# Reading an antibody interface on urease subunit beta

An arginine on a strand of urease subunit beta from Marinomonas sp. meets both chains of the starting antibody Fv: its backbone pairs with the heavy chain, while its side chain forms a salt bridge with the light chain. All structures and binding effects here are computed, and none has been tested experimentally.

Target: MIPGEIQVAEGVIELNVGRKTVKIRVENTGDRPVQIGSHYHFYEVNPALSFDRELTKGFRLNIASGTAVRFEPGQGREVELVEYAGTKTIYGFRGEVMGKLVGAE

Starting design: VH: QVQLVQSGAEVKKPGASVKVSCKASGYIFTNHRINWMRQAPGQGLEWMGWIYPRSGRKTYADKFQGRVTFTLDTSISTAYMELSRLRSDDTAVYYCARLNVGISSGYPPKSIWGQGTLVTVSS VL: DVVMTQSPLSLPVTLGQPASISCRSSQSVVDSDGYTFLHWYLQKPGQSPQLLIYLVSKRASGVPDRFSGSGSGTDFTLKISRVEAEDVGVYYCMQYLNLRYTFGQGTKLEIK

Predicted starting complex, target first:
């Protein structure tokens, strides 16, 4: 990016980077409650939690920062996940024109 | 591409045990539970329980508690079901399955079954 | 455990005619998020079961639109608007709640 990259040529290589979301059902197969904070990479969460884990690479809970979701023993519940911001996506290499935007998380 | 391939048919005598294998391919074995079902000739499907390879946790249906054991060999992506103290009414086709019938945005549920293993228990 | 009761258990049908299969649960199969975990499987002769309908009314991938599911509370119905020869097999309703599965007894659909 050029000097003053915050000024990123909004009209030249300008990108609106949408963050993907996905809803999945998560089931606690353990005998103890499990709590997952907003920032954890969901692919790597507690092995007692059973879900379509492959869908969750690069995702975290779509909840307010500093909050968490609790899964009671035997509980299944739906959660919404949101993709982490990535520098490649921010560069805007997709659709039409490529550009880079630094993600902030 | 996602497959569950089971061991071949078996003939057993009453009082023996049988161990059916279920080899997974086309996905990360540790990420999904494996369910076991059986179906006696002319009868309906009966759930026996599941094992979760990521954690090793397992649940048995009450009817089978004490006679069935689920085990794993993660190095070869294989689940096993062993049924002991066999009786003639244990004659059935035994299935392993990955039953993912949850809700995922944009990802339809997948239900993948093995081909079945006939176990015949006769004197 | 939740008991699933199907009727009829045997269903002879003339080709091209509609068919209807009933399934009742002994208790609610609605989870804490309000989803009703009631599914239908079809086992064709000589094959493993395949998912037909999930969450009461949603068709699995590749399932023809002549199959429809409905119901609420503890009463559920699978309908085939026009039976074809390939629809022969055993139909099961299945619930999945609290990490435990229960199948109905099965309904054998035959062409008469």
């Amino acid at each position: 990016m050029i000097p003053g990259e915050i000024q990123v040529a909004e009209g030249v290589i300008e990108l609106n980077v949408g963050r993907k979301t996905v809803k999945i059902r998560v089931e606690n197969t353990g005998d103890r409650p499990v709590q997952i904070g907003s920032h954890y990479h969901f692919y790597e969460v507690n092995p007692a939690l059973s879900f379509d884990r492959e869908l969750t690479k690069g995702f975290r809970l779509n909840i307010a920062s500093g909050t968490a979701v609790r899964f009671e023993p035997g509980q299944g519940r739906e959660v919404e996940l949101v993709e982490y911001a990535g520098t490649k996506t921010i560069y805007g290499f997709r659709g039409e024109v490529m550009g880079k935007l630094v993600g902030a998380e | 591409q996602v497959q569950l391939v089971q061991s071949g048919a078996e003939v057993k005598k009453p009082g023996a045990s049988v161990k059916v294998s279920c080899k997974a391919s086309g996905y990360i074995f540790t990420n999904h539970r494996i369910n076991w079902m059986r179906q006696a000739p002319g009868q309906g499907l009966e759930w026996m329980g599941w094992i979760y390879p990521r954690s090793g946790r397992k649940t048995y249906a009450d009817k089978f508690q004490g006679r069935v054991t689920f085990t794993l060999d993660t190095s070869i992506s294989t689940a096993y079901m062993e049924l002991s103290r066999l009786r003639s009414d244990d004659t059935a086709v035994y299935y392993c399955a990955r039953l993912n019938v949850g809700i995922s945005s944009g990802y339809p549920p997948k239900s993948i079954w093995g081909q079945g293993t006939l176990v015949t228990v006769s004197s | 455990d939740v008991v699933m009761t199907q009727s009829p258990l045997s269903l002879p049908v003339t080709l091209g005619q509609p068919a209807s299969i009933s399934c009742r649960s002994s208790q609610s199969v609605v989870d804490s998020d309000g989803y009703t975990f009631l599914h239908w499987y079809l086992q064709k002769p000589g094959q493993s079961p395949q998912l037909l309908i999930y969450l009461v009314s949603k068709r699995a991938s590749g399932v023809p639109d002549r199959f429809s599911g409905s119901g609420s509370g503890t009463d559920f119905t699978l309908k085939i608007s026009r039976v074809e020869a390939e629809d022969v097999g055993v139909y099961y309703c299945m619930q999945y709640l609290n990490l435990r599965y229960t199948f109905g007894q099965g309904t054998k659909l035959e062409i008469k």

Numbering is sequential along each chain. Each variant is built on the running best, and its replacements are carried forward only where stated.

## CDR-H3 and the light chain around target R25

The first variant combines heavy-chain N100Y+S104Q with light-chain L99T. N100 has no stable contact, S104 grazes target K23, I24 and L55, and L99 rests on target E27, T29 and G74. Predicted binding deteriorates relative to the starting design. Q104 hydrogen-bonds to target D52, but T99 only brushes the surface. Lost leucine packing may contribute, though it is not tested separately.

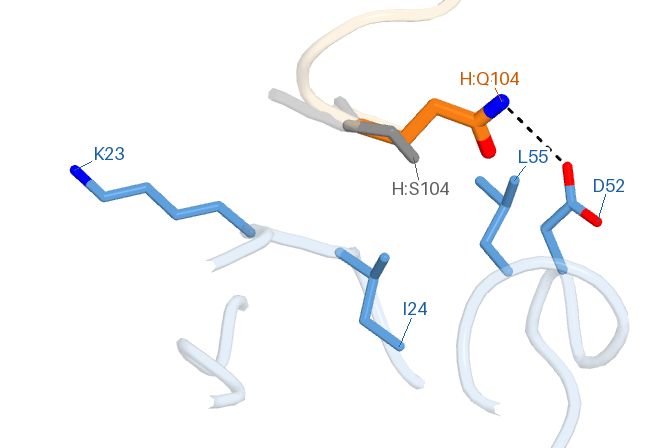
Heavy-chain S104Q near target K23, I24, D52 and L55, with the old side chain gray, the new one orange and target residues blue. These views use one predicted model apiece and draw its polar contacts as dashes; the text follows the consensus of the predictions, so the two can differ.

Light-chain F37L replaces a ring lying against the arginine, target R25. Once it is made, the modeled interaction is undermined. Leucine still touches R25, but target E27 loses its salt bridge to heavy-chain R33 and its hydrogen bond to light-chain Y96, suggesting an indirect cost.

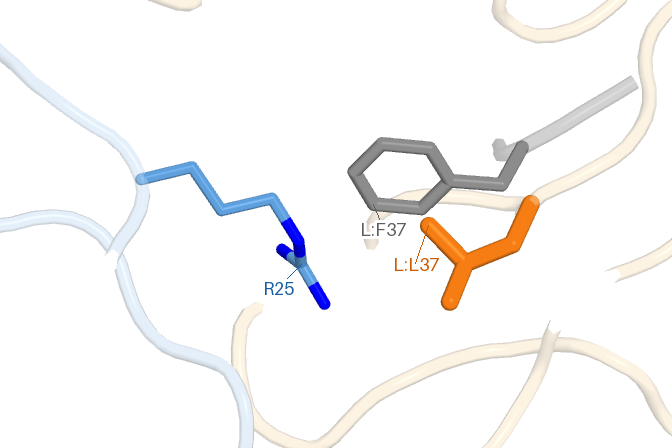
Light-chain F37L beside target R25.

Heavy-chain N100Y now comes alone, at a position without a steady partner. Its predicted effect is neutral. Tyrosine finds no partner either, which points toward the other replacements as the first variant's problem.

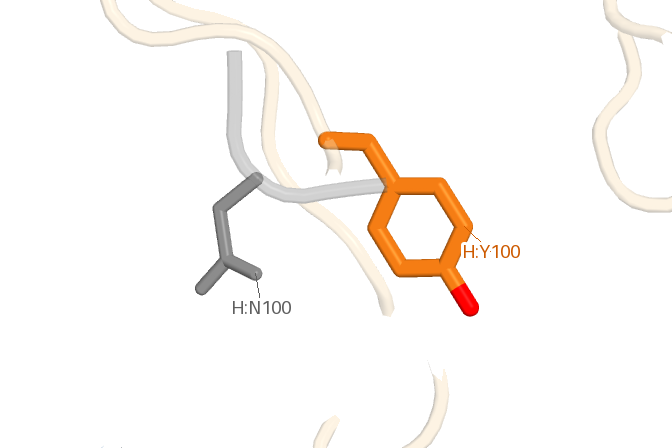
Heavy-chain N100Y, with the old binder overlaid on the new pose and no target residue close enough to draw.

## Heavy-chain contacts near target P47 and L55

Heavy-chain S55W enlarges a serine that touches target P47. Predicted affinity is retained. Tryptophan covers target T29, G30, P47 and A48 and hydrogen-bonds to T29, but neighboring binder residues lose some packing, perhaps canceling the gain.

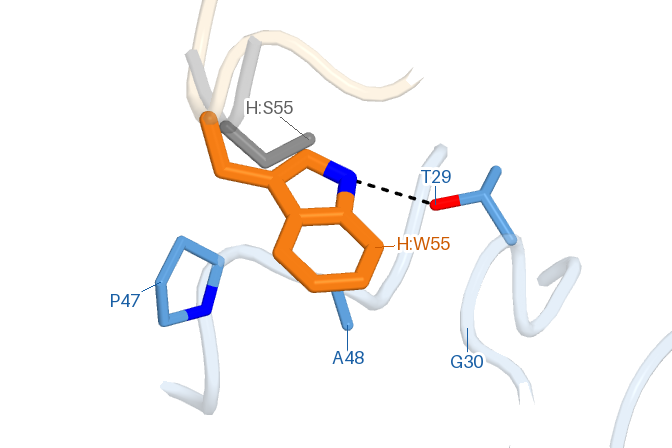
Heavy-chain S55W near target T29, G30, P47 and A48, with the old binder overlaid.

Heavy-chain S104V alters the serine skimming target K23, I24 and L55. Neither the variant nor the running best is predicted to bind better. Valine settles against I24 and L55, a sensible hydrophobic match that apparently adds little alone.

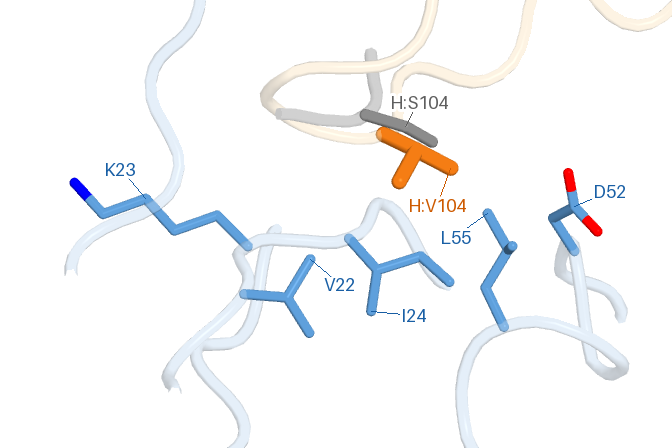
Heavy-chain S104V near target I24 and L55, with the old binder overlaid.

Heavy-chain I28R+W50H+S104L changes that serine along with I28, which grazes target Y43 and E54, and W50, which lies on target T29. On this prediction, binding would be far weaker. The model finds no reliable placement, so contacts cannot identify the cause.

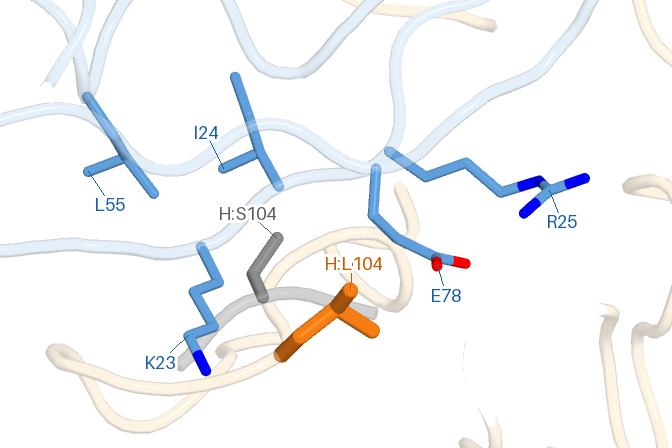
Heavy-chain S104L with target K23, I24, R25, L55 and E78.

Heavy-chain S55M returns to the serine beside target P47. Computed binding deteriorates against the running best. Methionine touches both P47 and target A48, so the contacts do not explain the decline. Nor does size alone, since tryptophan is tolerated.

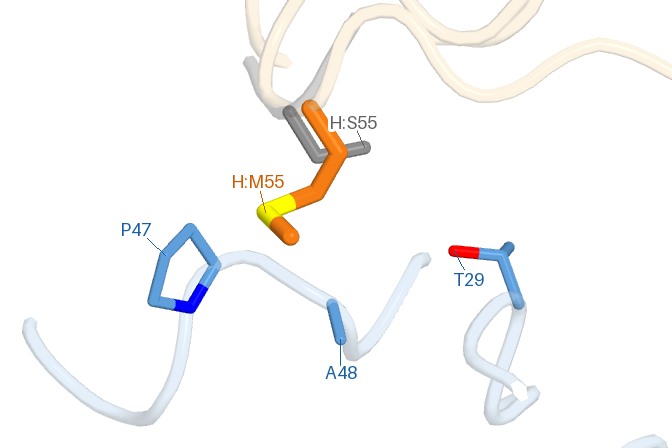
Heavy-chain S55M near target T29, P47 and A48.

## The flanks at target E78 and V22

Light-chain D33K reverses the charge of an aspartate that lies against target R77 and hydrogen-bonds to the backbone of target E78. With this replacement, the predicted interaction is severely undermined. No dependable pose emerges, so repulsion between lysine and the nearby target arginine is only a plausible explanation.

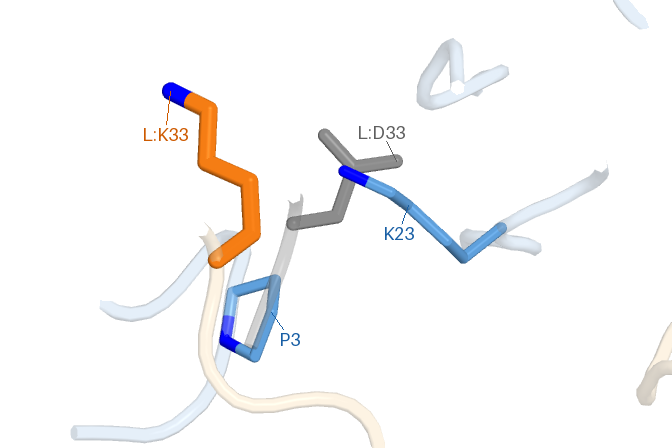
Light-chain D33K with target P3 and K23, with the old binder overlaid on the new pose.

Heavy-chain Y107I removes a ring resting on target V22 and L55. The expected effect on binding is neutral. Isoleucine makes no lasting contact, suggesting that this packing is dispensable.

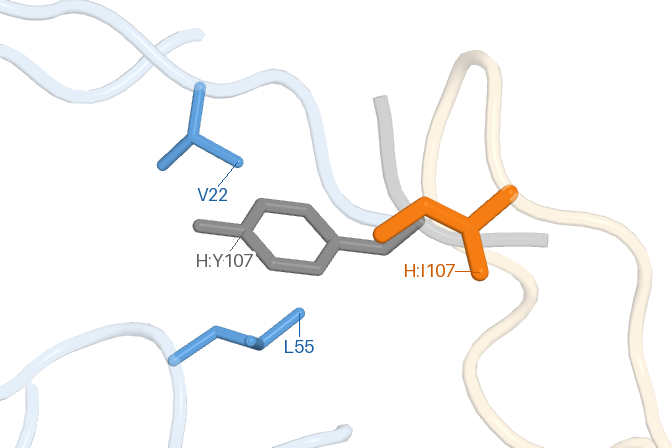
Heavy-chain Y107I near target V22 and L55.

## Target T29 and the surrounding charges

Heavy-chain R57N shortens an arginine that leans on target G30. Predicted affinity improves, and this variant becomes the running best. Asparagine packs against target T29 and hydrogen-bonds to it, while heavy-chain Y52 also gains contact there. A short, neutral amide seems to suit this small polar residue better than a long, charged side chain.

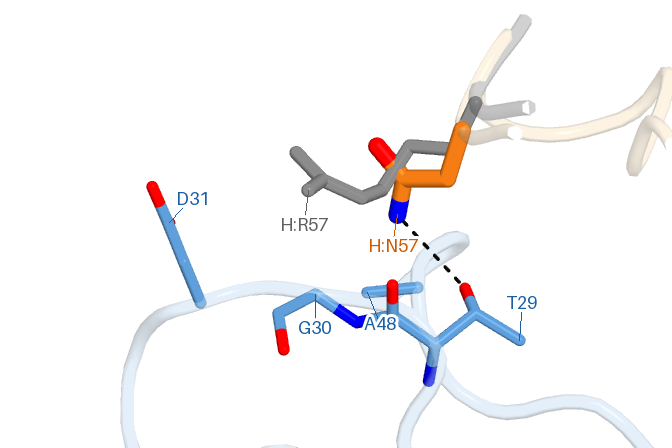
Heavy-chain R57N near target T29, G30, D31 and A48.

Light-chain D33S removes the charge beside target R77 and E78. Between this variant and the running best, the prediction favors neither. Serine loses the R77 packing but keeps the hydrogen bond to the E78 backbone. Negative charge therefore looks optional here, although lysine is poorly tolerated.

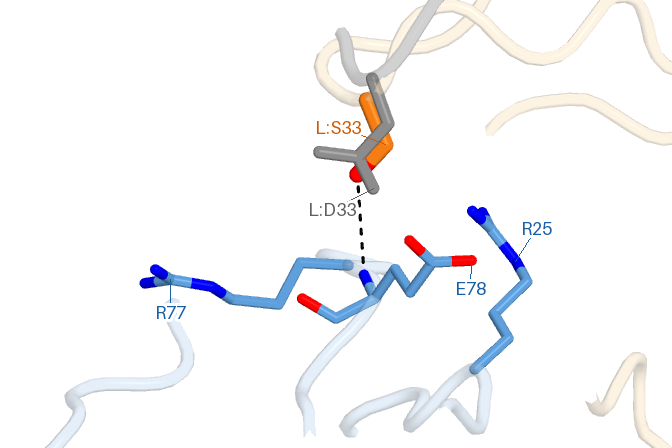
Light-chain D33S near target R25, R77 and E78.

Next, heavy-chain R54E joins light-chain F37W+Y96K. R54 touches target P47 and the like-charged target R53, F37 touches target R25, and Y96 hydrogen-bonds to target E27. The combination is predicted to make binding far weaker. The new glutamate forms a salt bridge with R53, and the lysine forms one with E27. However, that lysine also sits near the positive R25, and light-chain Y35 loses its hold on target E78. These costs may outweigh the new bridges, but no single replacement can be blamed.

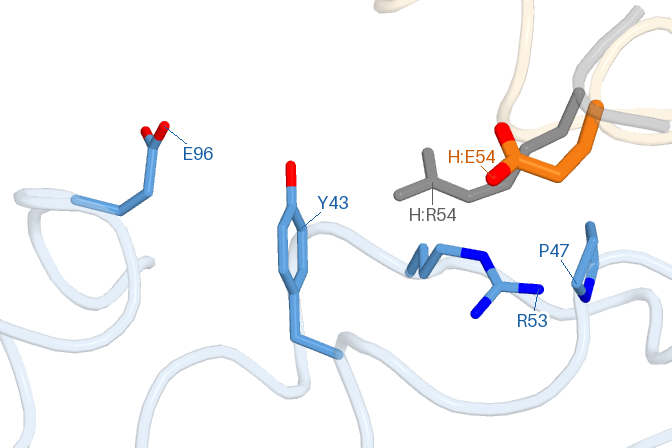
Heavy-chain R54E near target Y43, P47, R53 and E96.

Heavy-chain R33L+Y107R comes with light-chain D33S. R33 forms a salt bridge with target E27 and a hydrogen bond with target S50, Y107 touches target L55, and D33 meets target R77 and E78. Modeled binding falls below the running best. Leucine merely grazes target T29 and S50, R107 still touches L55, and S33 lacks the backbone hydrogen bond. Since the other positions have tolerated single replacements, losing the polar bonds of R33 is the likeliest cause, though unproven.

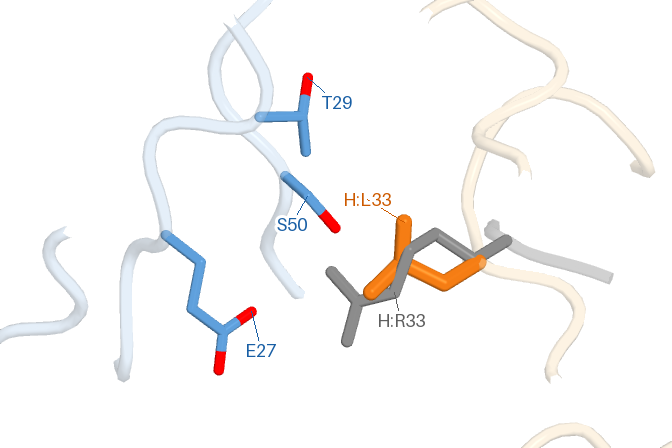
Heavy-chain R33L near target E27, T29 and S50.

## The strand from target K23 to R25

Heavy-chain I103L+S104V is paired with light-chain F37L. In the running best, I103 and S104 only skim this strand, while F37 lies on target R25. Once these replacements are made, the predicted interaction is slightly strengthened, and all are carried forward. L103 packs against R25 and pairs with its backbone, V104 meets target I24 and L55, and L37 still touches R25, although light-chain Y96 loses its bond to target E27. A closer fit along the strand may explain the gain. Earlier, F37L alone is unfavorable and S104V neutral, so single results need not forecast a combination.

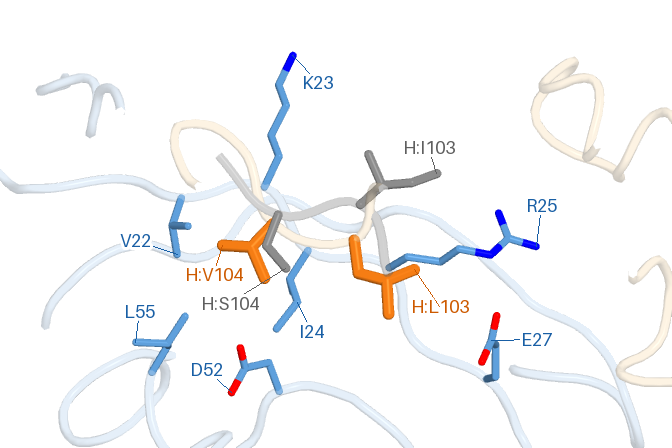
Heavy-chain I103L+S104V near target K23, I24, R25 and L55.

## CDR-H2 and CDR-L3 around target T29

Heavy-chain Y52N replaces a ring that touches target T29, L49 and S50 and hydrogen-bonds to the L49 backbone. The predicted effect is favorable, making this the running best. Asparagine hydrogen-bonds to T29 and the backbone of target P47, and heavy-chain R33 now packs against T29 too. The compact amide probably fits these loops more closely than the ring.

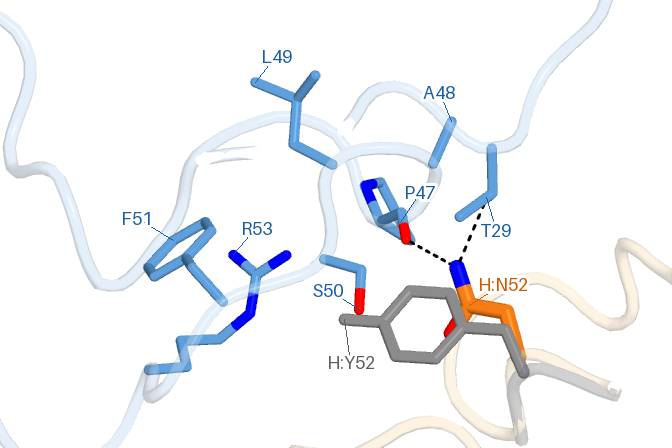
Heavy-chain Y52N near target T29, P47, L49 and S50.

Light-chain L99Q puts an amide where leucine contacts target E27, T29 and G74. Computed affinity stays about level. Glutamine hydrogen-bonds to the backbones of target N28 and G74 but gives up some packing, apparently an even trade.

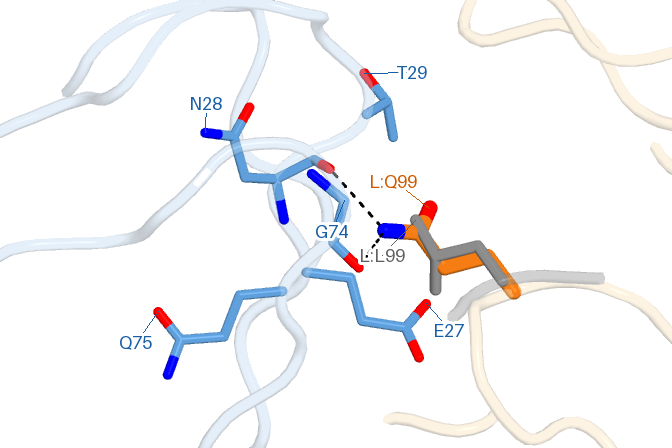
Light-chain L99Q near target E27, N28, T29 and G74.

Heavy-chain N57I replaces the asparagine hydrogen-bonded to target T29. Of the two designs, the running best is the better predicted binder. Isoleucine touches T29 and target A48, but its side chain cannot hydrogen-bond, supporting the idea that this position benefits from a polar partner for the threonine.

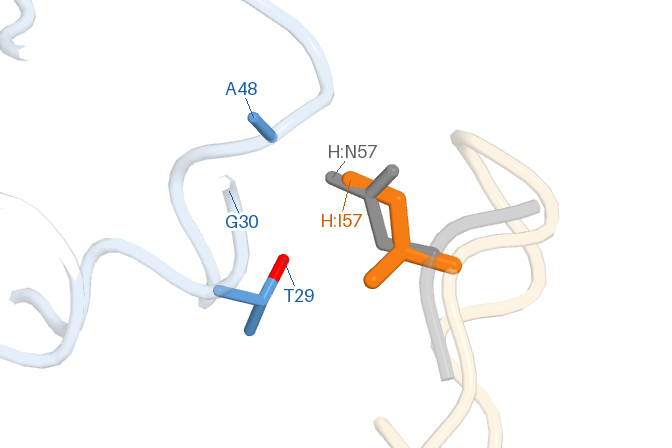
Heavy-chain N57I near target T29, G30 and A48.

## Target D52 and the light-chain edge

Heavy-chain H32Y accompanies light-chain V29I+Y96N. H32 rests on target D52, V29 has no stable contact, and Y96 now only brushes target R25 and E27. On this prediction, binding would be essentially no different. Y32 adds a hydrogen bond to D52, while I29 and N96 have no steady partners. Heavy-chain L103 loses its backbone pairing and V104 its hydrophobic contacts, possibly offsetting the new bond.

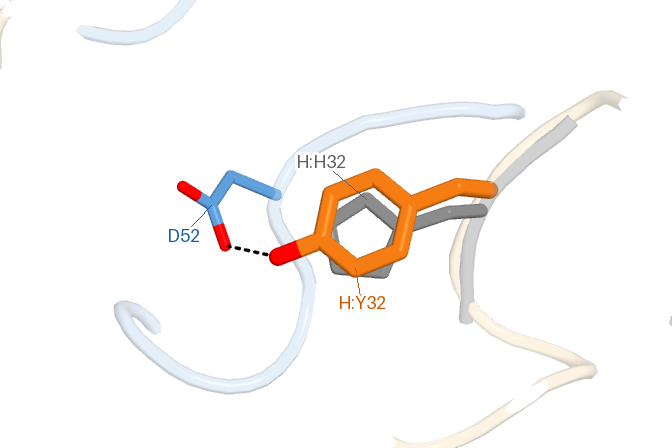
Heavy-chain H32Y beside target D52.

Light-chain D33L+Y35K+L99Y changes the residues hydrogen-bonded to target E78, plus the leucine on target E27, T29 and G74. Predicted binding deteriorates sharply. L33 lies against target R77 and E78, K35 forms a salt bridge with E78, and Y99 packs against target R25 and E27. Heavy-chain R33 and N52 also lose their packing on T29. Disruption around either E78 or T29 could be responsible, and this variant cannot separate them.

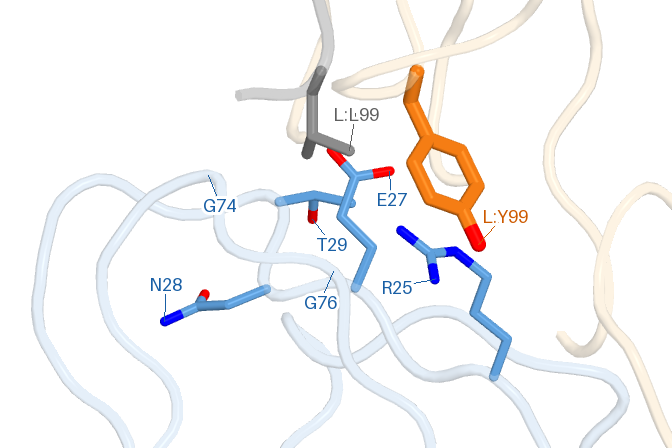
Light-chain L99Y near target R25, E27, T29 and G74.

## The whole interface

The overall best design carries heavy-chain Y52N+R57N+I103L+S104V and light-chain F37L, and is predicted to bind far better than the start.

Final design: VH: QVQLVQSGAEVKKPGASVKVSCKASGYIFTNHRINWMRQAPGQGLEWMGWINPRSGNKTYADKFQGRVTFTLDTSISTAYMELSRLRSDDTAVYYCARLNVGLVSGYPPKSIWGQGTLVTVSS VL: DVVMTQSPLSLPVTLGQPASISCRSSQSVVDSDGYTLLHWYLQKPGQSPQLLIYLVSKRASGVPDRFSGSGSGTDFTLKISRVEAEDVGVYYCMQYLNLRYTFGQGTKLEIK

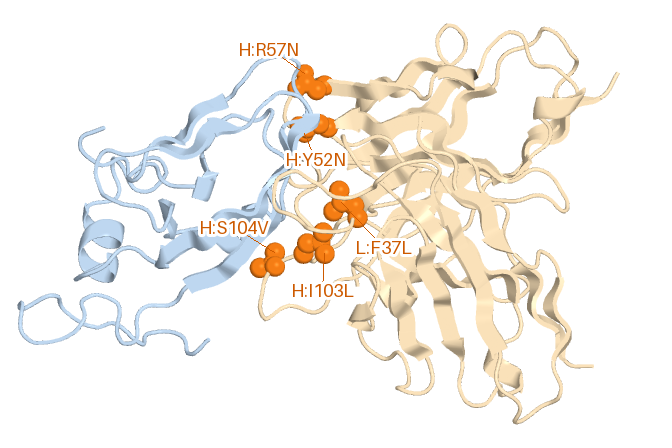
The final complex, with the target pale blue, the binder pale orange and side chains that differ from the start as orange spheres.

The predictions most clearly favor compact hydrogen-bonding side chains around target T29, where asparagine helps at both heavy-chain 52 and 57. They also appear to favor keeping heavy-chain R33 as the partner of target E27 and S50.

Along the target strand, the favored design pairs heavy-chain 103 and 105 with the backbones of R25 and K23, and places a small hydrophobic residue at heavy-chain 104 against target I24 and L55. Light-chain D31 balances the charge of R25, while light-chain L37 packs against it. Support for the replacements here is modest and comes only from their combination. Toward target E78, the predictions favor hydrogen-bonding residues: aspartate or serine at light-chain 33 and, less certainly, tyrosine at light-chain 35. Light-chain 99 accepts leucine or glutamine.

The predictions disfavor lysine at light-chain 33, isoleucine at heavy-chain 57, methionine at heavy-chain 55, and light-chain F37L alone in the starting design. They also give little reason to add bulk or salt bridges where neighboring contacts are lost in exchange.